# Editing an antibody Fv against a Pandoravirus lipocalin

The target was a Pandoravirus lipocalin, possibly a single domain of it: MFMRVSQGSTTVPSRMQWGALCKNPGAIRGLESASADMGHNGAWPDTVDVDWRAWVGSWYEVARLPVPYEAECMGQPRATYTARVGSPVIDVVNECVDARGRSQRIQVRGTAVPVGPGRLWVDFGRGATPAERALGNYWVLYVDSTYSEAIVATPDLQSAWALSRYPCPEPQAVASLVERMDELGIDIRRLVIH

The starting binder was an antibody Fv, with heavy-chain and light-chain variable domains: VH: EVQLVQSGAEVKKPGASVKVSCKASGYTVTNHAIHWVRQAPGQGLEWIGYIHPRNGRTTYRRKFQGRVTMTADTSTSTVYMELSSLRSEDTAVYYCARRGRNILGFLYWGQGTLVTVSS VL: DVQVTQSPSSLSASVGDRVTITCRSSQSLDDTVPFHFLSWYLHKPGKAPQLLIYETSNRASGVPDRFSGSGSGTDFTLTISSLQPEDFATYYCQQIWFYDYTFGQGTKVEIK

Structure prediction before any mutation:
Amino acid sequence: MFMRVSQGSTTVPSRMQWGALCKNPGAIRGLESASADMGHNGAWPDTVDVDWRAWVGSWYEVARLPVPYEAECMGQPRATYTARVGSPVIDVVNECVDARGRSQRIQVRGTAVPVGPGRLWVDFGRGATPAERALGNYWVLYVDSTYSEAIVATPDLQSAWALSRYPCPEPQAVASLVERMDELGIDIRRLVIH
Amino acid sequence: EVQLVQSGAEVKKPGASVKVSCKASGYTVTNHAIHWVRQAPGQGLEWIGYIHPRNGRTTYRRKFQGRVTMTADTSTSTVYMELSSLRSEDTAVYYCARRGRNILGFLYWGQGTLVTVSS
Amino acid sequence: DVQVTQSPSSLSASVGDRVTITCRSSQSLDDTVPFHFLSWYLHKPGKAPQLLIYETSNRASGVPDRFSGSGSGTDFTLTISSLQPEDFATYYCQQIWFYDYTFGQGTKVEIK
């Protein structure tokens, strides 16, 4: 389900509720998906060719599939990508406002290295095999021509994010990204939309 | 060129099942969902649901929940729609359809499969 | 369960006429959930439907300029500015809203 306000509701949230989500974060309902959604049928999605110099700067997460490490993030999550001079390495800082409203509390630093067209290996200090690094864990499935919105995922589509350069994009832009995620095979019934 | 080619016409008795195939070509079948739409004689178009071949995920219109099953065989680039417990009102032309890339609309359609349910 | 209703159900027109078909939703698309999308199709007997307009106002590739779409809220319009002989067909609108791909009941455009 794209988004549900309550377990018993058959309607989507009201305009007021939608228009306030990014400015006044509240509890966002995810719908539990069956364990069959964890399956992978052996086909990888296509990535898009990305100019990583244009990727640098901040991206706001406007929607995601549930992940454990973002469960405490109640604010608009942001990732900042910084290029290193003379190196393909990209520094990554992930941050958000926690449940208590203190943005400074949740900040995670890591690195990213391009490993193929539209593919990064993003490392936050976990070990990985050479094969895992070569595959990459951060696949850009869509980016617009001005690098203002994007969709990224793990290759198995079990983690996915809709990203914007703007912290509060227009609701129509959010809807367009969510419909594109559905086209890509991402389970939008499980989306958390900010 | 994207093509969707469906199996031939079927004649069935009430209470039986029918399985219609849709073979995709001209694109990577796991990149796009396949939708099913029908038109009964003298009626308008009616959306049934879709399957995404990448992971087998389906969504069915409530009216068809419990009677329709969609499956995909990615090795043959073929999607199937099976409708069970057939009734005379299930007599229709059944189409498979695909959205255009970056388009919220069905740009590509199969040729249609007539399913006739009669006693 | 959103209902999508077209008006009129049928019409008679001559080549060269301006034709207007409306599509109405039982649920406001702009007021409650701003990410509804509407498309228009042309359908002739014995052929598959043809996409004309997607996302309210965008013409599909190869669709002539005489076809235009507009609308907001619960009301949407397909306009054929100068009807041609090949335009006599049944027209369908379709609302896309998450998992809801609901077609209108159709408008048959017949030669006068």

All structures and outcomes here were computed rather than measured, so every effect on binding is a prediction. Residues are numbered sequentially along each chain, not by an antibody numbering scheme.

## The site

The site centred on a target helix carrying acidic E179, D182 and E183 alongside basic R180. At one end, target P171 and A175 formed a nonpolar patch with W18. Beyond the other end lay target G185, D187, I188 and R189, with the loop from A43 to D46 nearby. Broadly, the light chain covered the nonpolar end and the heavy chain covered the opposite end and the loop.

## Light-chain Y101K

Light-chain Y101K came out far ahead of the starting design in the prediction. The tyrosine, in CDR-L3, had only grazed target E179 and D182, whereas the lysine formed a salt bridge with E179. A flexible, positive side chain probably suited this acidic face better than an aromatic ring.

The pose also shifted. Heavy-chain R99 gained its own salt bridge to target E179, and the backbones of heavy-chain A33 and T58 gained hydrogen bonds to target E183 and R189, respectively. Light-chain W97 lost its packing against target V12. The edit was carried forward.

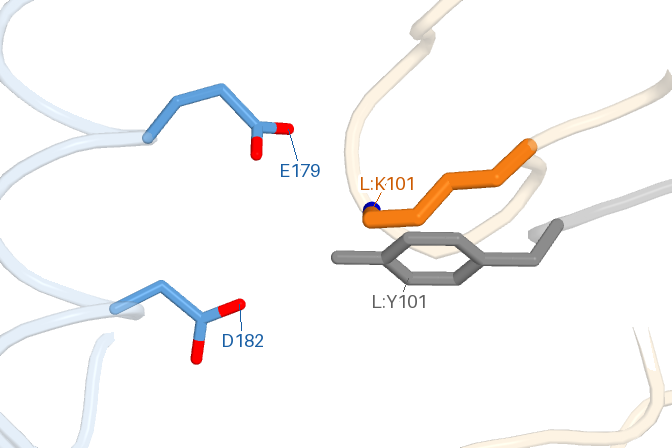
Light-chain Y101K with target E179 and D182, showing the old side chain in gray, the new one in orange and target residues in blue. Here and below, any dashes link polar atoms that lie close in one sampled model; a bond that most other predictions lack is treated as absent in the text.

## Heavy-chain N102G

With heavy-chain N102G, the design fell far behind the best design so far in the prediction. The CDR-H3 asparagine had rested against target Y142 and made a backbone hydrogen bond to target R180. Glycine kept only the bond, and in the shifted pose heavy-chain L104 came off R180. Glycine allows much more backbone freedom, so it may have loosened the loop. The edit was dropped.

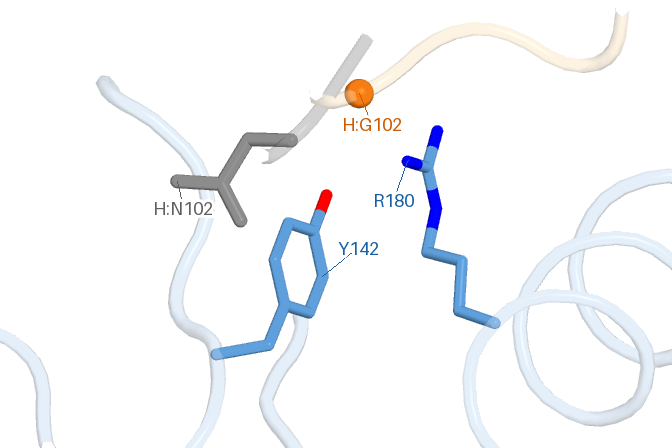
Heavy-chain N102G with target Y142 and R180.

## Light-chain E55Q

The prediction put light-chain E55Q far behind. In CDR-L2, the glutamate had formed a salt bridge with target R180, which the glutamine merely brushed. The pose moved, and heavy-chain L104 lost its packing against target S176 and R180. Because glutamine is nearly the same size as glutamate, the missing charge was the likely cause. Glutamate stayed.

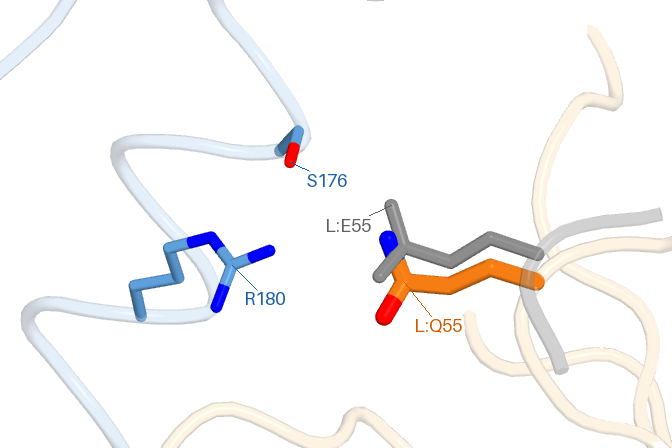
Light-chain E55Q with target S176 and R180.

## Heavy-chain N102D

Heavy-chain N102D came out ahead in the prediction and joined light-chain Y101K in the best design so far. The contacts did not explain the gain. In a shifted pose, aspartate gave up the packing against target Y142 and the backbone bond to target R180, leaving only a faint contact with R180.

Both glycine and aspartate lost target Y142, with opposite outcomes, so that contact could not account for the difference. Aspartate may have offered a favorable charge near R180 without making the loop as flexible as glycine would.

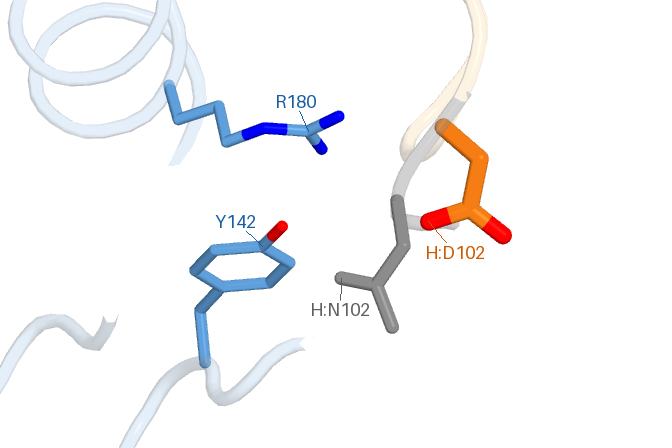
Heavy-chain N102D with target Y142 and R180.

## Light-chain T32A

Light-chain T32A finished about level with the best design so far in the prediction and was not kept. The CDR-L1 threonine had skimmed target N24, P25 and G26, while alanine made no lasting contact. Those marginal contacts apparently contributed little.

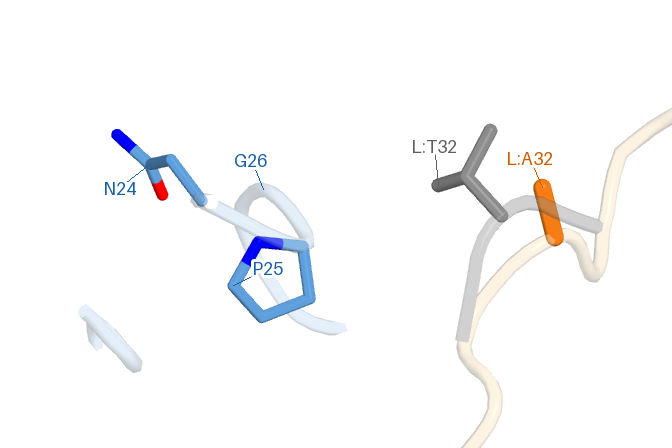
Light-chain T32A with target N24, P25 and G26.

## Light-chain E55D

Light-chain E55D left the design far behind in the prediction and was discarded. In the best design so far, the glutamate hydrogen-bonded to target S176. Aspartate, one methylene shorter, held no stable contact. As the pose shifted, heavy-chain L104 came away from target S176, and heavy-chain A33 lost its backbone bond to target E183. Together with E55Q, this suggested that the position needed both charge and reach.

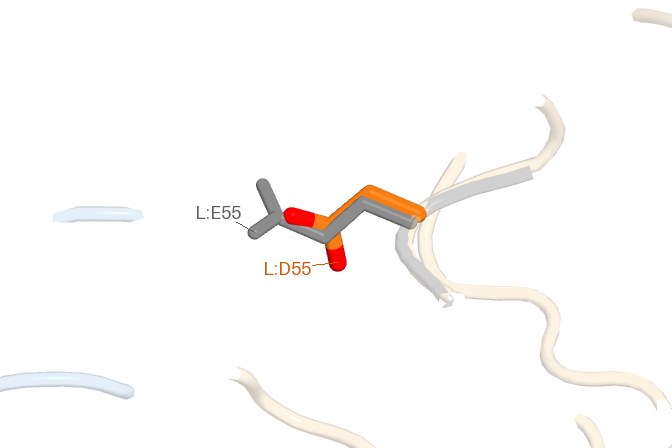
Light-chain E55D, with the old binder overlaid on the new pose.

## Heavy-chain R99K

The prediction placed heavy-chain R99K neither clearly ahead nor behind. The CDR-H3 arginine had formed salt bridges with target E179, D182 and E183. Lysine, in an altered pose, kept the bridge to E179 and still lay against E183. A positive charge beside the acidic cluster seemed to matter more than the full network of bridges. Arginine was retained.

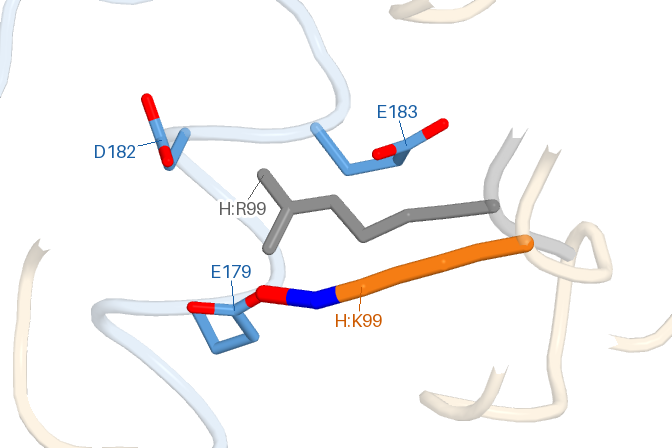
Heavy-chain R99K with target E179, D182 and E183.

## Light-chain F35N

The light-chain F35N design came out far behind in the prediction. The CDR-L1 phenylalanine had covered target P171, V174 and A175, and the smaller, polar asparagine found no consistent partner. Elsewhere, heavy-chain R99 lost its salt bridge to target E183 and light-chain E55 its bond to target S176. New packing by light-chain P34 and F98 did not compensate. The ring probably anchored the binder on the nonpolar patch, and it stayed.

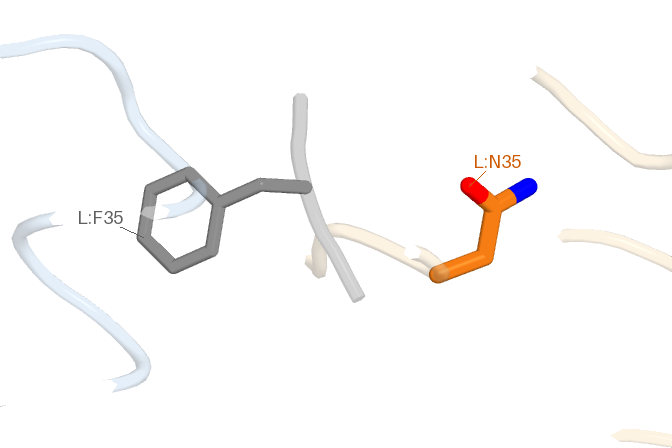
Light-chain F35N, with the old binder superimposed on the new pose.

## Heavy-chain H32R

Heavy-chain H32R fell behind in the prediction and was set aside. The CDR-H1 histidine had hydrogen-bonded to target E183, but arginine made only glancing contact with E183 and L184. Neighboring heavy-chain A33 also lost its backbone bond to E183, although heavy-chain H35 gained a bond to that residue. Positive charge near the acidic helix was therefore no guarantee of a gain, and arginine may have been too long to fit here.

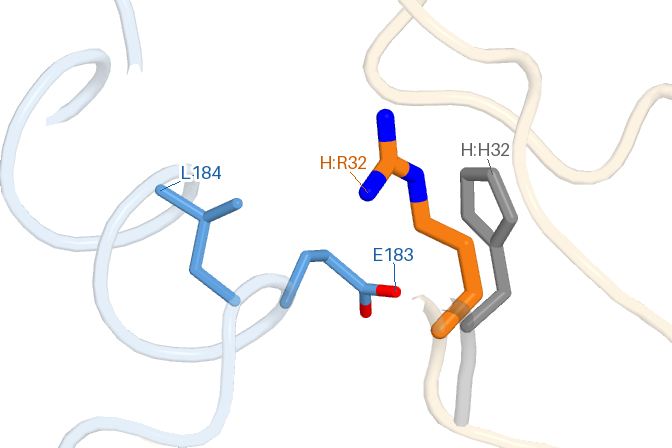
Heavy-chain H32R with target E183 and L184.

## Heavy-chain G100S

With heavy-chain G100S, the design moved ahead in the prediction. The CDR-H3 glycine had made no persistent contact, and serine only just reached target E183. The larger change was next door, where heavy-chain R101 settled against target Y142 and L184 as the pose shifted. Heavy-chain T59 also gained a hydrogen bond to target R189. Serine may have helped indirectly, by restricting the loop to a useful shape. The edit was carried forward.

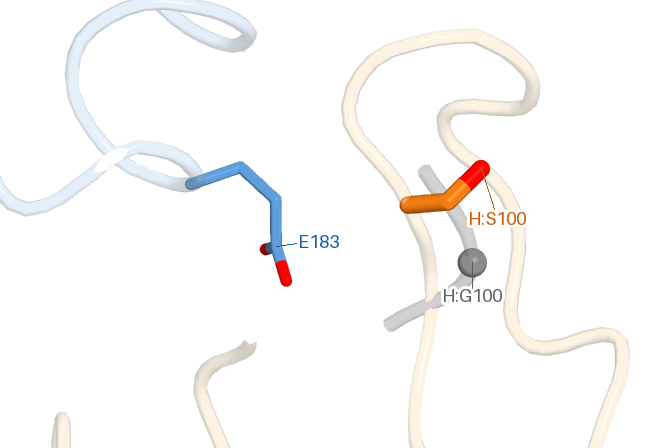
Heavy-chain G100S with target E183.

## Heavy-chain N31D

Against this new best design so far, heavy-chain N31D came out behind in the prediction. The CDR-H1 asparagine had hydrogen-bonded to target D46. Aspartate lacks the amide donor and placed a negative charge beside D46, plausibly turning an attraction into a repulsion. Asparagine stayed.

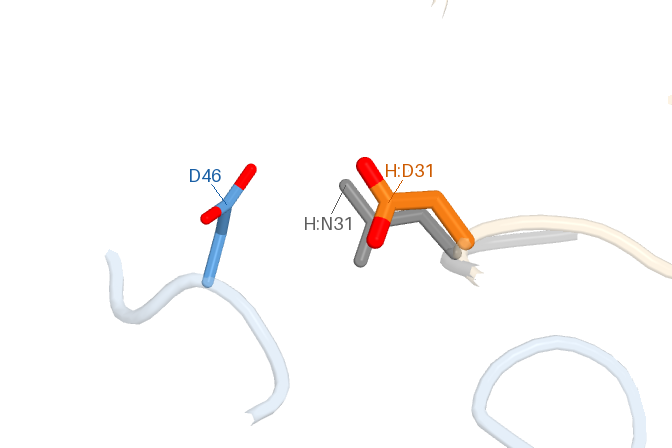
Heavy-chain N31D with target D46.

## Light-chain V33S

Light-chain V33S made little difference in the prediction and was not adopted. The CDR-L1 valine had brushed target S14 and R15, and after a shift in pose the serine brushed target P25 instead. Neither side chain appeared to contribute much.

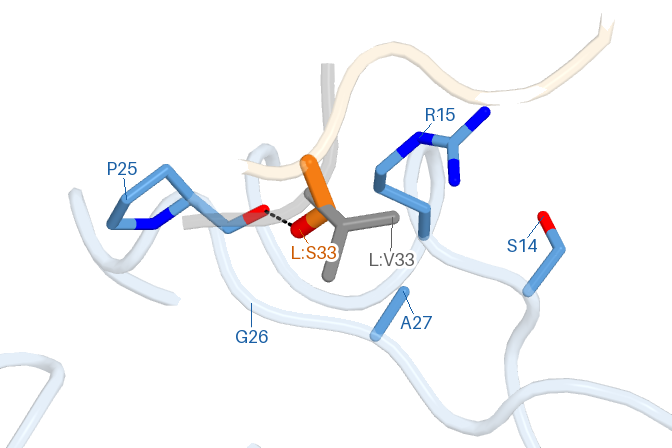
Light-chain V33S with target S14, R15 and P25 to A27.

## Light-chain T32S

The light-chain T32S design ran about even in the prediction. By this stage the threonine lay against target M16, a contact that serine did not maintain. As with alanine, trimming this side chain had no clear cost, which suggested a tolerant position. Threonine remained.

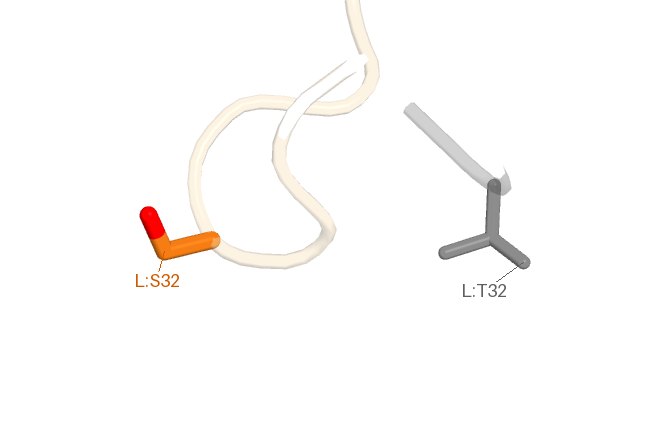
Light-chain T32S, with the old binder overlaid on the new pose.

## Heavy-chain T58S

Heavy-chain T58S came out roughly level in the prediction and was not kept. Both residues at this CDR-H2 position hydrogen-bonded to target R189 through their backbone, which probably explained why the side chain's methyl group was dispensable.

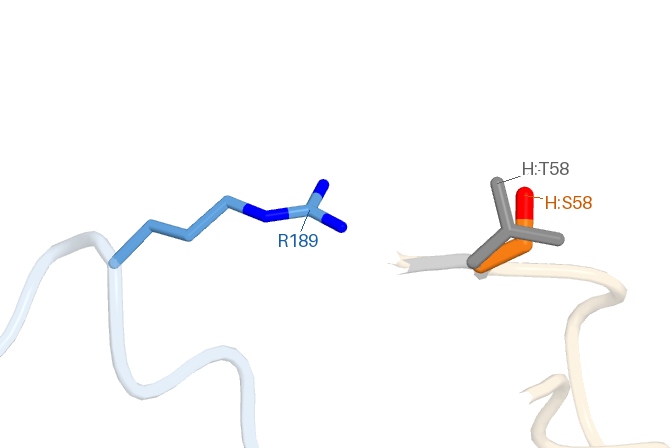
Heavy-chain T58S with target R189.

## Light-chain Y99F

For light-chain Y99F, the prediction was close to a tie. The CDR-L3 tyrosine had no stable contact in the best design so far, whereas phenylalanine, in a shifted pose, nestled against target G30, L31, I188 and R189. Removing the hydroxyl makes the ring less polar, but the contacts did not reveal why the added packing brought no gain. Tyrosine stayed.

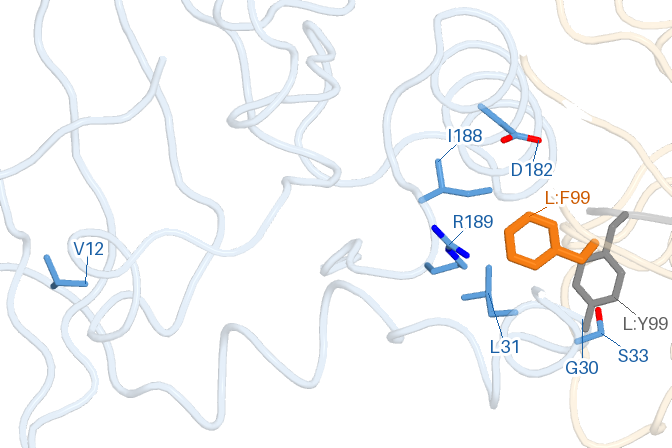
Light-chain Y99F with target residues including G30, L31, I188 and R189.

## Light-chain F98Y

Light-chain F98Y ended about level in the prediction and was not carried forward. The CDR-L3 phenylalanine had sat against target P13, V178 and I188. The pose moved and tyrosine met target I28 instead, while the backbone hydrogen bond to target E179 survived. Either aromatic ring seemed acceptable.

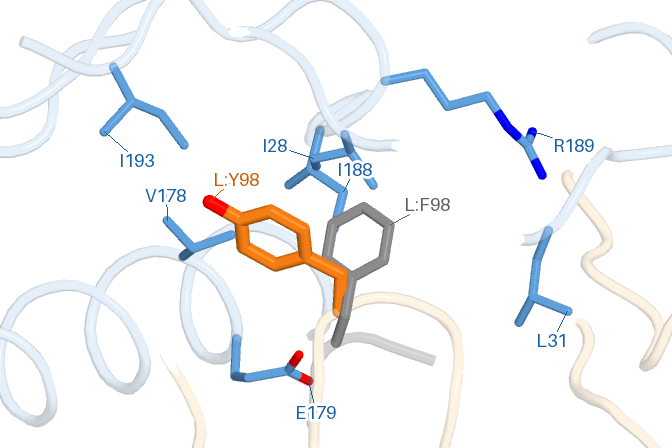
Light-chain F98Y with target residues including I28, V178, E179 and I188.

## The resulting design

The best design overall combined light-chain Y101K with heavy-chain G100S+N102D. It came out far ahead of the start in the prediction, and its interface was modelled with confidence.

Its sequence was: VH: EVQLVQSGAEVKKPGASVKVSCKASGYTVTNHAIHWVRQAPGQGLEWIGYIHPRNGRTTYRRKFQGRVTMTADTSTSTVYMELSSLRSEDTAVYYCARRSRDILGFLYWGQGTLVTVSS VL: DVQVTQSPSSLSASVGDRVTITCRSSQSLDDTVPFHFLSWYLHKPGKAPQLLIYETSNRASGVPDRFSGSGSGTDFTLTISSLQPEDFATYYCQQIWFYDKTFGQGTKVEIK

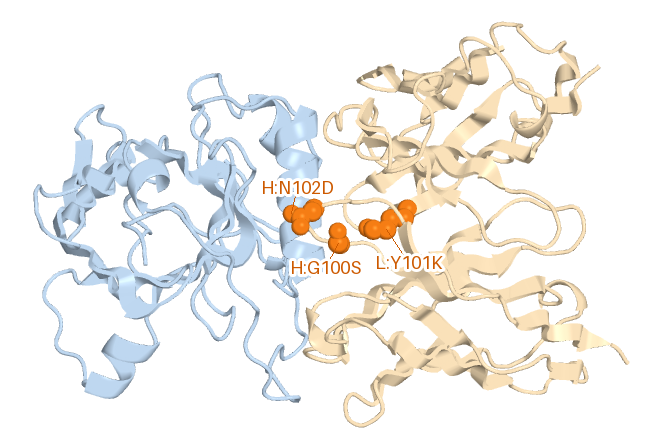
The whole final complex, with the target in pale blue, the binder in pale orange and side chains that differ from the start as orange spheres.

## What this target wants from a binder

The predictions favored charges matched to the target helix. Its acidic E179, D182 and E183 were best met by lysine at light-chain 101 and arginine or lysine at heavy-chain 99. Target R180 and S176 called for glutamate at light-chain 55, and the nonpolar patch around target P171 and A175 for a hydrophobic side chain such as light-chain F35.

They also favored the hydrogen bonds from heavy-chain N31 and H32 to target D46 and E183, respectively. In CDR-H3, serine at heavy-chain 100 and aspartate at 102 were preferred despite little direct contact. Light-chain 32, 33, 98 and 99 and heavy-chain 58 tolerated the edits tried.

The predictions argued against shortening or neutralizing light-chain E55, replacing light-chain F35 with a small polar residue, putting glycine at heavy-chain 102 or arginine at heavy-chain 32, and placing an acid at heavy-chain 31, beside target D46.